Target, the SUKH-3 immunity protein from Cytophagales: MTKLPVEIIPYFEQAGWMKGRKIDLSNLLKNEFGKYPDNYLIFISEFLDLKVHNIGEREIRIRGESRKIKYDNYIHFDLMYDEELMIDSEGEDGAIKYYSDLMGKKLYPIGMVRDDFTAAVDESLAIYIFNTGILGCVKVHDDPYQGLKNILKNDLYTHAYILEEEGEHKGKWFKRKVPKR

Starting binder: MRLDPDNPPKVEALWLASLIGGPTVEIDIEDAKAFVKYMKEKGGEAAKRAKKFIKLFERQVGDKEAAEELREILK

Computed backbone of the complex, before any changes:
Amino acid sequence: MTKLPVEIIPYFEQAGWMKGRKIDLSNLLKNEFGKYPDNYLIFISEFLDLKVHNIGEREIRIRGESRKIKYDNYIHFDLMYDEELMIDSEGEDGAIKYYSDLMGKKLYPIGMVRDDFTAAVDESLAIYIFNTGILGCVKVHDDPYQGLKNILKNDLYTHAYILEEEGEHKGKWFKRKVPKR
Amino acid sequence: MRLDPDNPPKVEALWLASLIGGPTVEIDIEDAKAFVKYMKEKGGEAAKRAKKFIKLFERQVGDKEAAEELREILK
Repeated sequence: MTKLPVEIIPYFEQAGWMKGRKIDLSNLLKNEFGKYPDNYLIFISEFLDLKVHNIGEREIRIRGESRKIKYDNYIHFDLMYDEELMIDSEGEDGAIKYYSDLMGKKLYPIGMVRDDFTAAVDESLAIYIFNTGILGCVKVHDDPYQGLKNILKNDLYTHAYILEEEGEHKGKWFKRKVPKR
Repeated sequence: MRLDPDNPPKVEALWLASLIGGPTVEIDIEDAKAFVKYMKEKGGEAAKRAKKFIKLFERQVGDKEAAEELREILK
């Protein structure tokens, strides 16, 4: 029995995932297991080091002109580790710390979406994606497995909760309706 | 001037949806330019975020000429 939605299992299997996957985190987390929630450790042990691809086409229309490009909506479960664990870092440009402070929750990285958006979970494994360049931290889902599906299948359109970063509602979530096309 | 959470530019919602989802991404280049200009005028961390926005734009949209137009505004 797996918690992955059936719709995305083939994508994960193509990346090397199999039911029951659990990698050994000892070398990565040496002597620091107690610093992380058990549910987070179980979660990343299932997926770490995978790069899950969803290749398709995307139509780009700019200045009224259209072209099609190859579009790979991939998730890379990489903690951006060099000689130190990203898990204890502030993330690229301090985004993990910035959003953790803003929402008042400890965030734990799980990887990157298309190598541009940081993916992270909180202590309850609610899953978020963010990038400071677009004034956007999106709460994807309270269930990380459904969140992975929503990310991989580009199904964030109707479910986005966006974190207010400035003004009187700073640190509060609101549901933004994205204009239909 | 800074983005107003109570009256945010439609660019934010459209960009988020367009950059993350959807088989069709329509970009109003004038809205992107206005966003970059606004962030430049705020200065400091906002200008740094505008640089990151332009990099993200170039990677996700794949339009180098449009990205260069945005860079000229930020310069």

Every structure and effect described here comes from computational prediction, not from measurement.

## Mutant 1

Q: Binder Thr24, in the strand, contacts target Glu59, Arg61 and Arg181, while binder Arg59 and Glu69 form salt bridges with target Asp116 and Arg63. What do T24N, R59K and E69K do to the starting template?

A: They are expected to reduce affinity sharply, and no reliable pose emerges. Lys69 may repel target Arg63, though the substitutions cannot be judged separately.

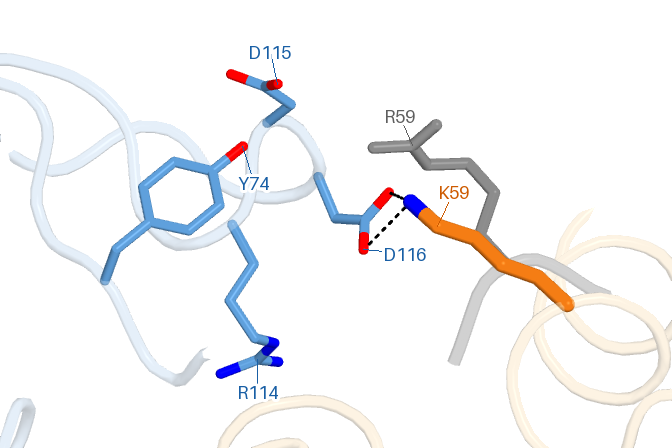
R59K near target Arg114 and Asp116, with the old side chain gray, the new one orange and target residues blue. Each close-up shows one of several predicted models, with close polar atoms joined by dashes; some don't hold up in repeat predictions, and the text doesn't count them.

## Mutant 2

Q: In binder helix 1, Ser18 grazes target Arg58, and Ile20 rests against target Phe117, Ile129 and Leu156. How does S18I with I20A fare?

A: The pair is expected to enhance affinity and becomes the template. The binder shifts: Ile18 makes a backbone hydrogen bond to target Arg58, and Ala20 meets target Leu156 and Tyr157. A smaller residue 20 may let the helix settle differently.

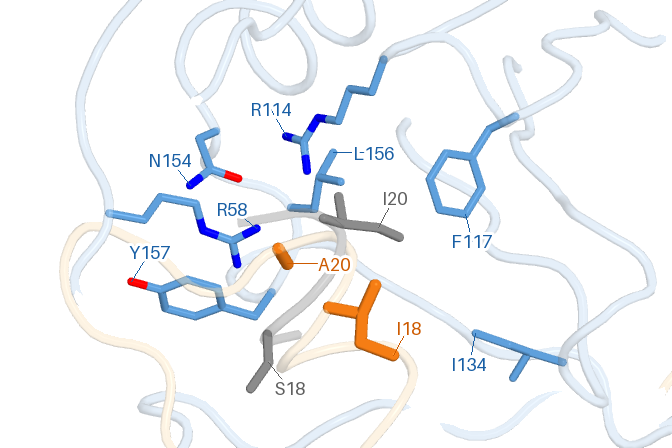
I20A and S18I among target Arg58, Phe117, Leu156 and Tyr157.

## Mutant 3

Q: Binder Phe35 (helix 2) touches target Leu135, and binder Leu56 (helix 3) lies against target Asp116, Phe117, Asn131 and Ile134. What follows from F35L and L56H?

A: A large drop in affinity is expected. The pose moves, Leu35 loses contact, and His56 hydrogen-bonds to target Asp116. That bond may not repay placing a polar ring beside hydrophobic groups.

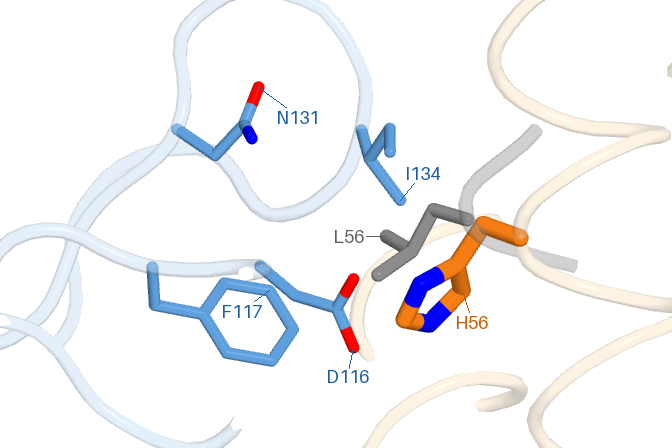
L56H beside target Asp116, Phe117 and Ile134.

## Mutant 4

Q: Binder Phe53 sits against target Gly133 and Ile134, a helical turn from binder Leu56 and its patch around target Phe117. What if F53L and L56F swap them?

A: The swap is expected to reduce affinity greatly, leaving no dependable pose. Both residues stay hydrophobic, so shape probably matters here.

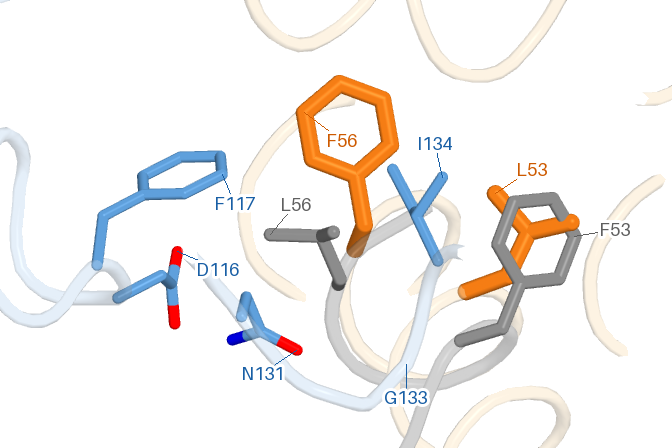
L56F and F53L overlaid on the template pose, near target Phe117 and Ile134.

## Mutant 5

Q: In helix 3, binder Lys48 brushes target Asp88. Binder Gln60 hydrogen-bonds to target Tyr71, Asp116 and the Arg114 backbone, and touches Phe117. What do K48R and Q60R bring?

A: They are expected to reduce affinity substantially. Binder Arg48 and Arg60 form salt bridges with target Glu90 and Asp116, but Arg60 also presses on target Arg114, where repulsion may outweigh those gains.

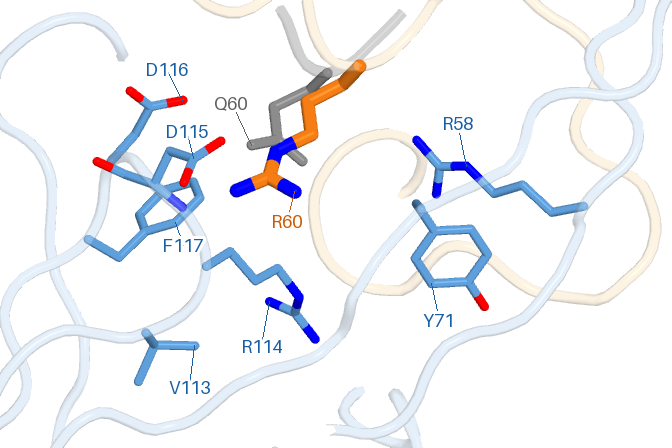
Q60R near target Arg114 and Asp116.

## Mutant 6

Q: F35L again alters the binder's contact with target Leu135, and Q60E replaces the amide that bonds to target Tyr71, Arg114 and Asp116. What is the result?

A: Affinity is expected to fall. In a shifted pose, Leu35 has no stable partner and Glu60 trades the glutamine's contacts for a salt bridge with target Arg58. A carboxylate cannot donate hydrogen bonds, which may contribute.

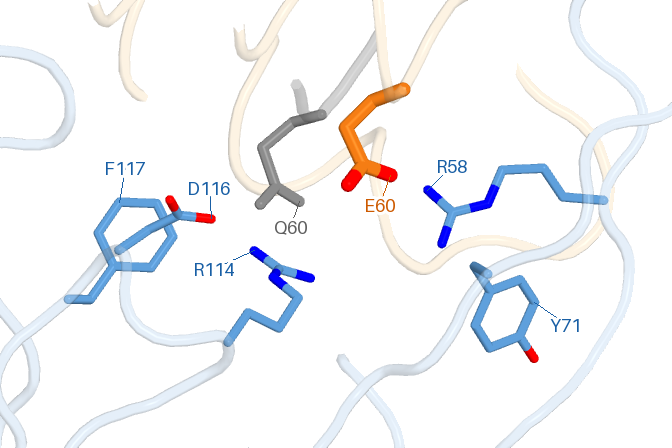
Q60E among target Arg58, Arg114 and Asp116.

## Mutant 7

Q: Binder Leu16 skims target Tyr157, Ala160, Ile162 and Arg176; binder Ala20 meets target Leu156 and Tyr157; and binder Glu26 lies on target Arg61. How do L16Y, A20S and E26W compare?

A: Affinity is expected to stay about level, so the template is kept. Tyr16 packs against target Tyr157 and Pro179, and Trp26 engages target Glu59, Arg61 and Arg181. Ser20 makes only glancing contacts and some strand packing disappears, perhaps cancelling the gains.

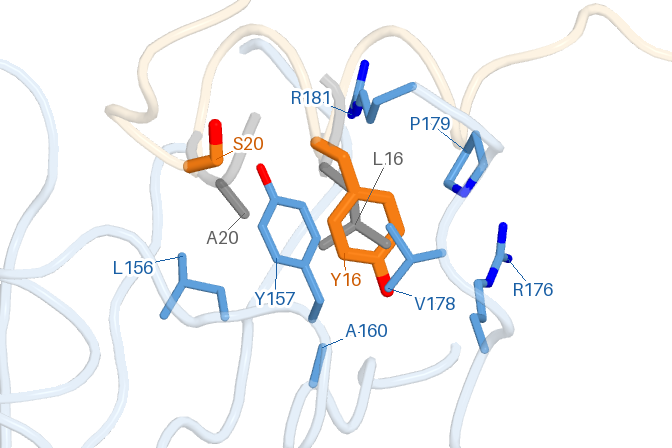
L16Y and A20S near target Leu156, Tyr157 and Pro179.

## Mutant 8

Q: Binder Leu14, in helix 1, has no lasting target contact. Does L14E matter?

A: This substitution is expected to enhance affinity and is carried forward. Glu14 forms a salt bridge with target Arg176, and in the shifted pose binder Glu12 hydrogen-bonds to the target's Leu135 backbone. The charge pair plausibly anchors the helix.

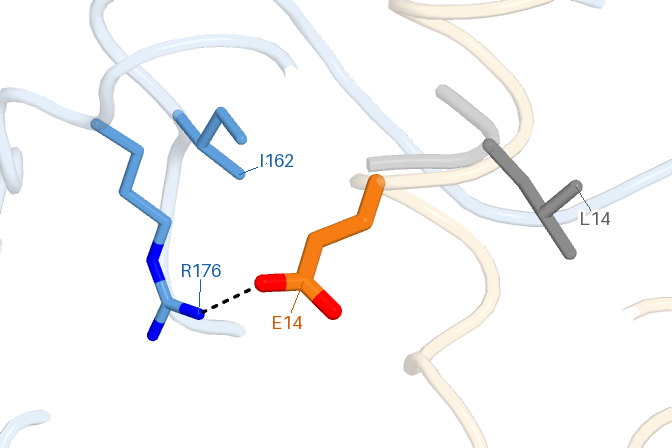
L14E near target Ile162 and Arg176, with the old binder overlaid on the new pose.

## Mutant 9

Q: Binder Lys10 (helix 1) has no regular partner, and binder Lys52 (helix 3) touches target Gly133. What do K10R and K52N do?

A: Together they are expected to enhance affinity, giving a new template. Arg10 pairs with target Glu164 and lies against Phe174, as suits a flat, charged guanidinium group. Asn52 hydrogen-bonds to the target's Gly133 backbone. Either could be responsible.

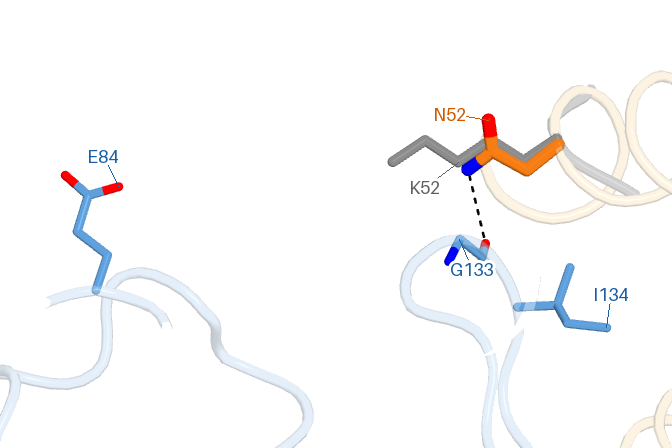
K52N beside target Gly133 and Ile134.

## Mutant 10

Q: Binder Ala13 lightly touches target Leu135, Gly136 and Ile162, while binder Glu65 (helix 4) makes no steady contact. What comes of A13E and E65D?

A: A steep loss of affinity is expected. The binder moves, Glu13 only grazes target Arg176 and Lys177, and Asp65 remains unengaged. Binder Arg10 loses target Glu164 and Phe174, suggesting that a larger, charged residue 13 displaces helix 1.

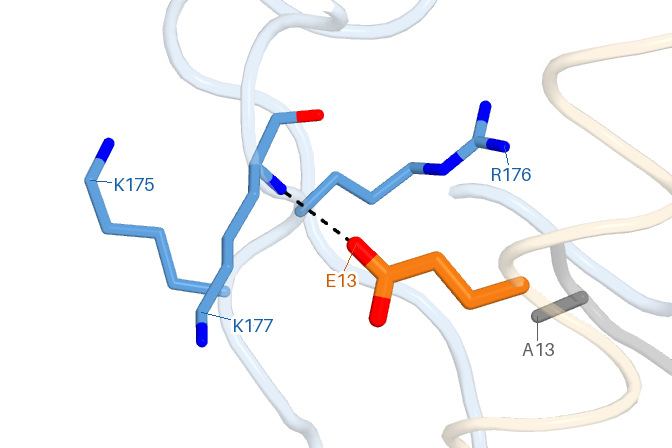
A13E near target Arg176 and Lys177, with the old binder overlaid on the new pose.

## Mutant 11

Q: Binder Phe53 now just reaches target Ile134, and binder Gln60 contacts target Arg58, Arg114, Asp116 and Phe117. How do F53I and Q60D fare?

A: They are expected to reduce affinity severely, with no trustworthy pose. Asp60 might repel target Asp116, and Ile53 might disturb the binder's own packing.

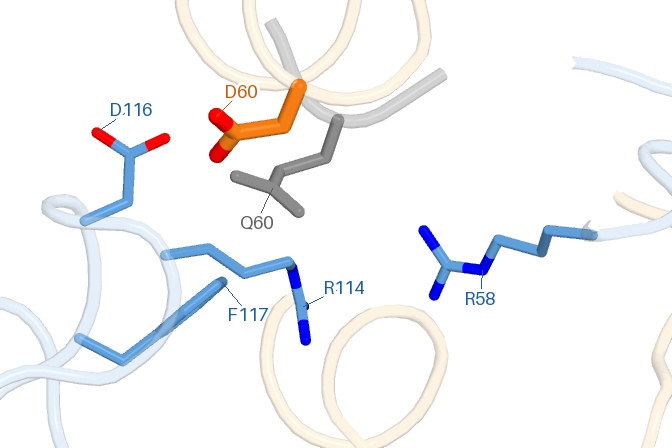
Q60D overlaid on the template pose, near target Arg114 and Asp116.

## Mutant 12

Q: Binder Glu14 rests on target Ile162, and binder Arg59 forms a salt bridge with target Asp116. What happens with E14Y and R59W?

A: Affinity is expected to drop greatly, and the model finds no convincing pose. Both substitutions replace a charge with a bulky ring, probably sacrificing electrostatic pairing.

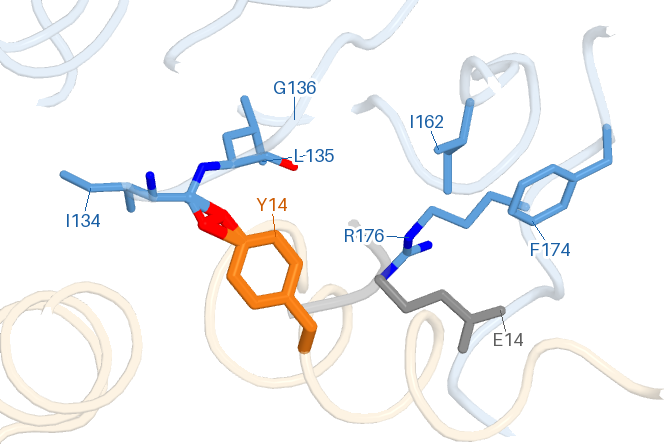
E14Y near target Ile162 and Arg176.

## Mutant 13

Q: Binder Glu12 packs against target Leu135 and hydrogen-bonds to its backbone. What does E12Q do?

A: It is expected to reduce affinity. Gln12 loses the bond and merely skims target Ile134, Leu135 and Gly136. The charged carboxylate is probably the better acceptor for this loop's backbone.

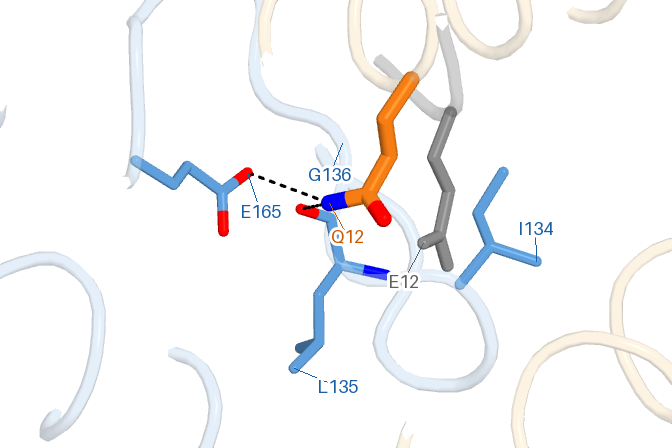
E12Q beside target Ile134, Leu135 and Gly136.

## Mutant 14

Q: Binder Asp4, in a loop, has no stable partner; binder Pro9 (helix 1) touches target Glu166; and binder Ile29 (helix 2) touches target Ile62. What about D4T, P9K and I29F?

A: The trio is expected to enhance affinity and becomes the template. Lys9 packs against target Leu135 and Glu166, with a backbone hydrogen bond to the latter. Phe29 spans target Ile62 and Arg63, while Thr4 stays unengaged. Broader packing may explain the gain.

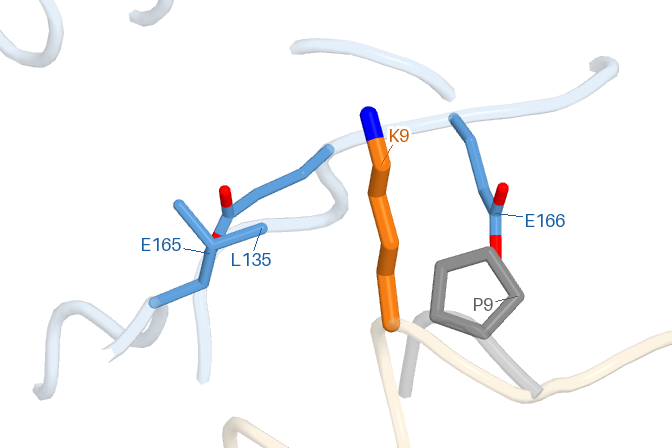
P9K near target Leu135 and Glu166.

## Mutant 15

Q: Binder Ile18 lies against target Tyr157, and the backbone of binder Val61 (helix 3) bonds to target Arg67. What is the effect of I18L and V61Y?

A: They are expected to reduce affinity considerably. Leu18 still meets target Tyr157, and Tyr61 exchanges the bond for packing on target Ile60, Ile62 and Ile69. Binder Leu19 and Gly21 lose backbone bonds to target Arg58, so the added bulk may unsettle the fit.

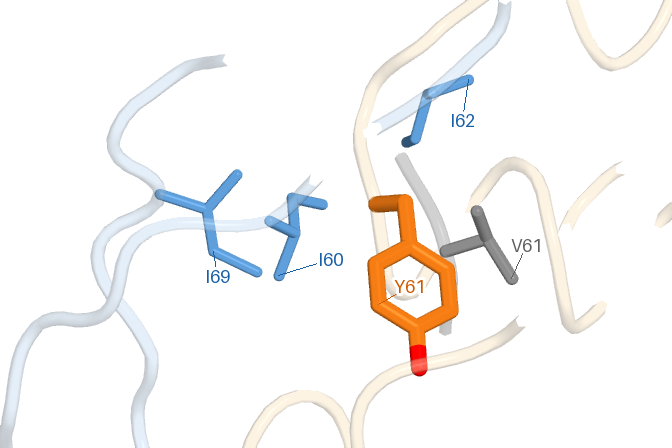
V61Y beside target Ile60, Ile62 and Ile69.

## Mutant 16

Q: In helix 3, binder Phe57 grazes target Ile62, and binder Arg59 pairs with target Asp116. How does F57Y with R59W perform?

A: Much lower affinity is expected. Tyr57 remains peripheral, while Trp59 leans on target Arg114 with no salt bridge. Binder Glu12 and Glu14 also lose their bonds to target Leu135 and Arg176. The missing charge at 59 is a plausible cause.

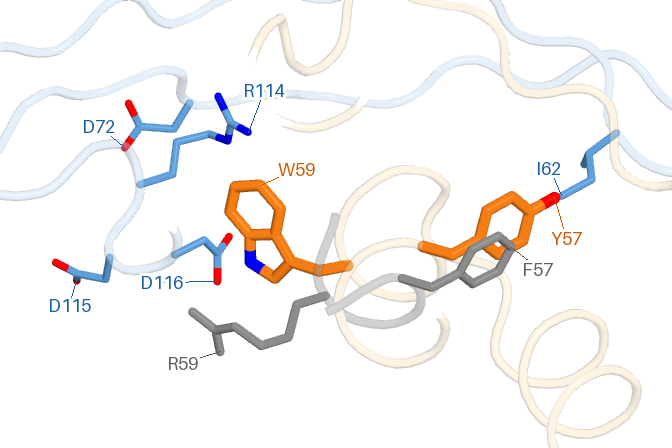
R59W and F57Y near target Ile62, Arg114 and Asp116.

## Mutant 17

Q: Binder Asn7, in a loop, brushes target Glu166, and binder Ala13 skims target Leu135, Gly136 and Ile162. What do N7E and A13D yield?

A: The pair is expected to reduce affinity sharply. Glu7 finds no partner. Asp13 gains a salt bridge with target Arg176, but the pose shifts, costing binder Lys9 its packing and Arg10 its salt bridge. An acid at 13 again seems to displace the helix.

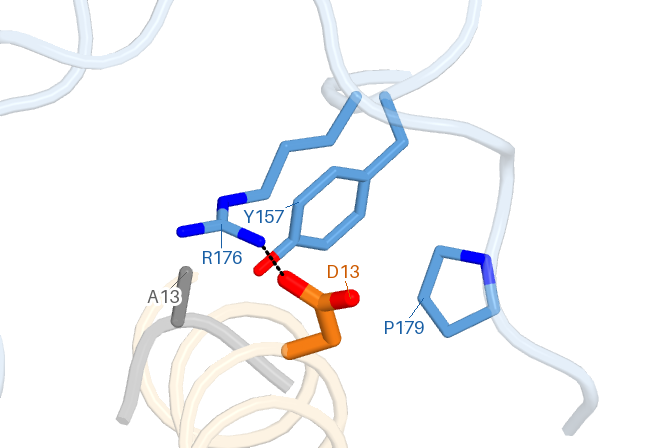
A13D near target Arg176, with the old binder overlaid on the new pose.

## Mutant 18

Q: Binder Glu14 contacts target Ile162 and forms a salt bridge with target Arg176. What does E14L do in this template?

A: By itself, it is expected to reduce affinity greatly. Leu14 makes no lasting contact, and binder Glu12 takes over target Arg176 as the pose shifts and binder Lys9 and Arg10 lose contacts. This supports Glu14 as an anchor for helix 1.

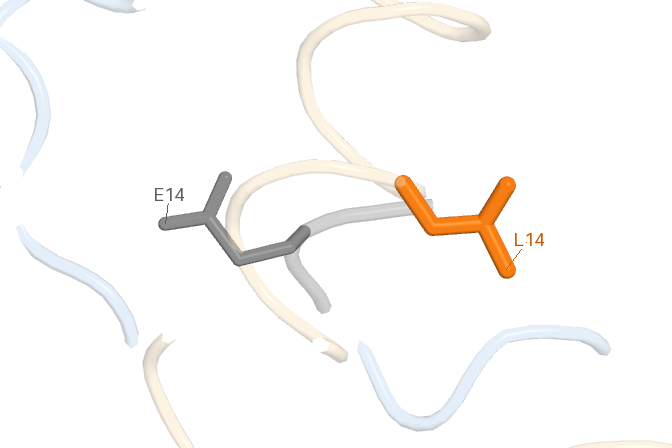
E14L, with the old binder overlaid on the new pose and no target residue close enough to draw.

## What the predictions favor

Mutant 14 is the best design, with a confidently modelled interface and much higher expected affinity than the start. It carries D4T, P9K, K10R, L14E, S18I, I20A, I29F and K52N.

Its sequence: MRLTPDNPKRVEAEWLAILAGGPTVEIDFEDAKAFVKYMKEKGGEAAKRAKNFIKLFERQVGDKEAAEELREILK

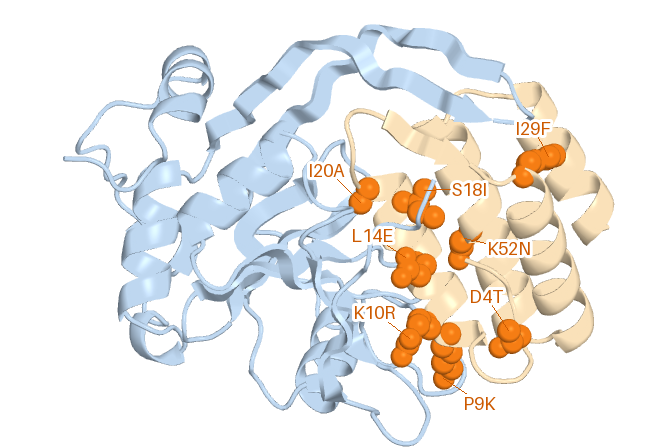
The final complex, with the target pale blue, the binder pale orange and side chains that differ from the start as orange spheres.

The clearest predicted preferences are for two binder glutamates, each tested alone: Glu12 for the target's Leu135 backbone and Glu14 for target Arg176. Combined substitutions also support binder Arg10 at target Glu164, Asn52 at target Gly133, small Ala20, and packing from Lys9, Ile18 and Phe29.

The models retain a binder strand pairing its backbone with target Glu59 and Arg61, and hydrophobic binder Leu16 and Leu56 against target Phe117 and Ile134. Beside target Asp116, they favor positive Arg59 and neutral, hydrogen-bonding Gln60.

They argue against removing the charge at binder position 12 or 14. Less certainly, since these changes came with others, they disfavor acids at 13, charges at 60, rings at 56, 59 or 61, and replacing Phe35 or Phe53. A new salt bridge is not enough when it costs the contacts that hold the binder in place.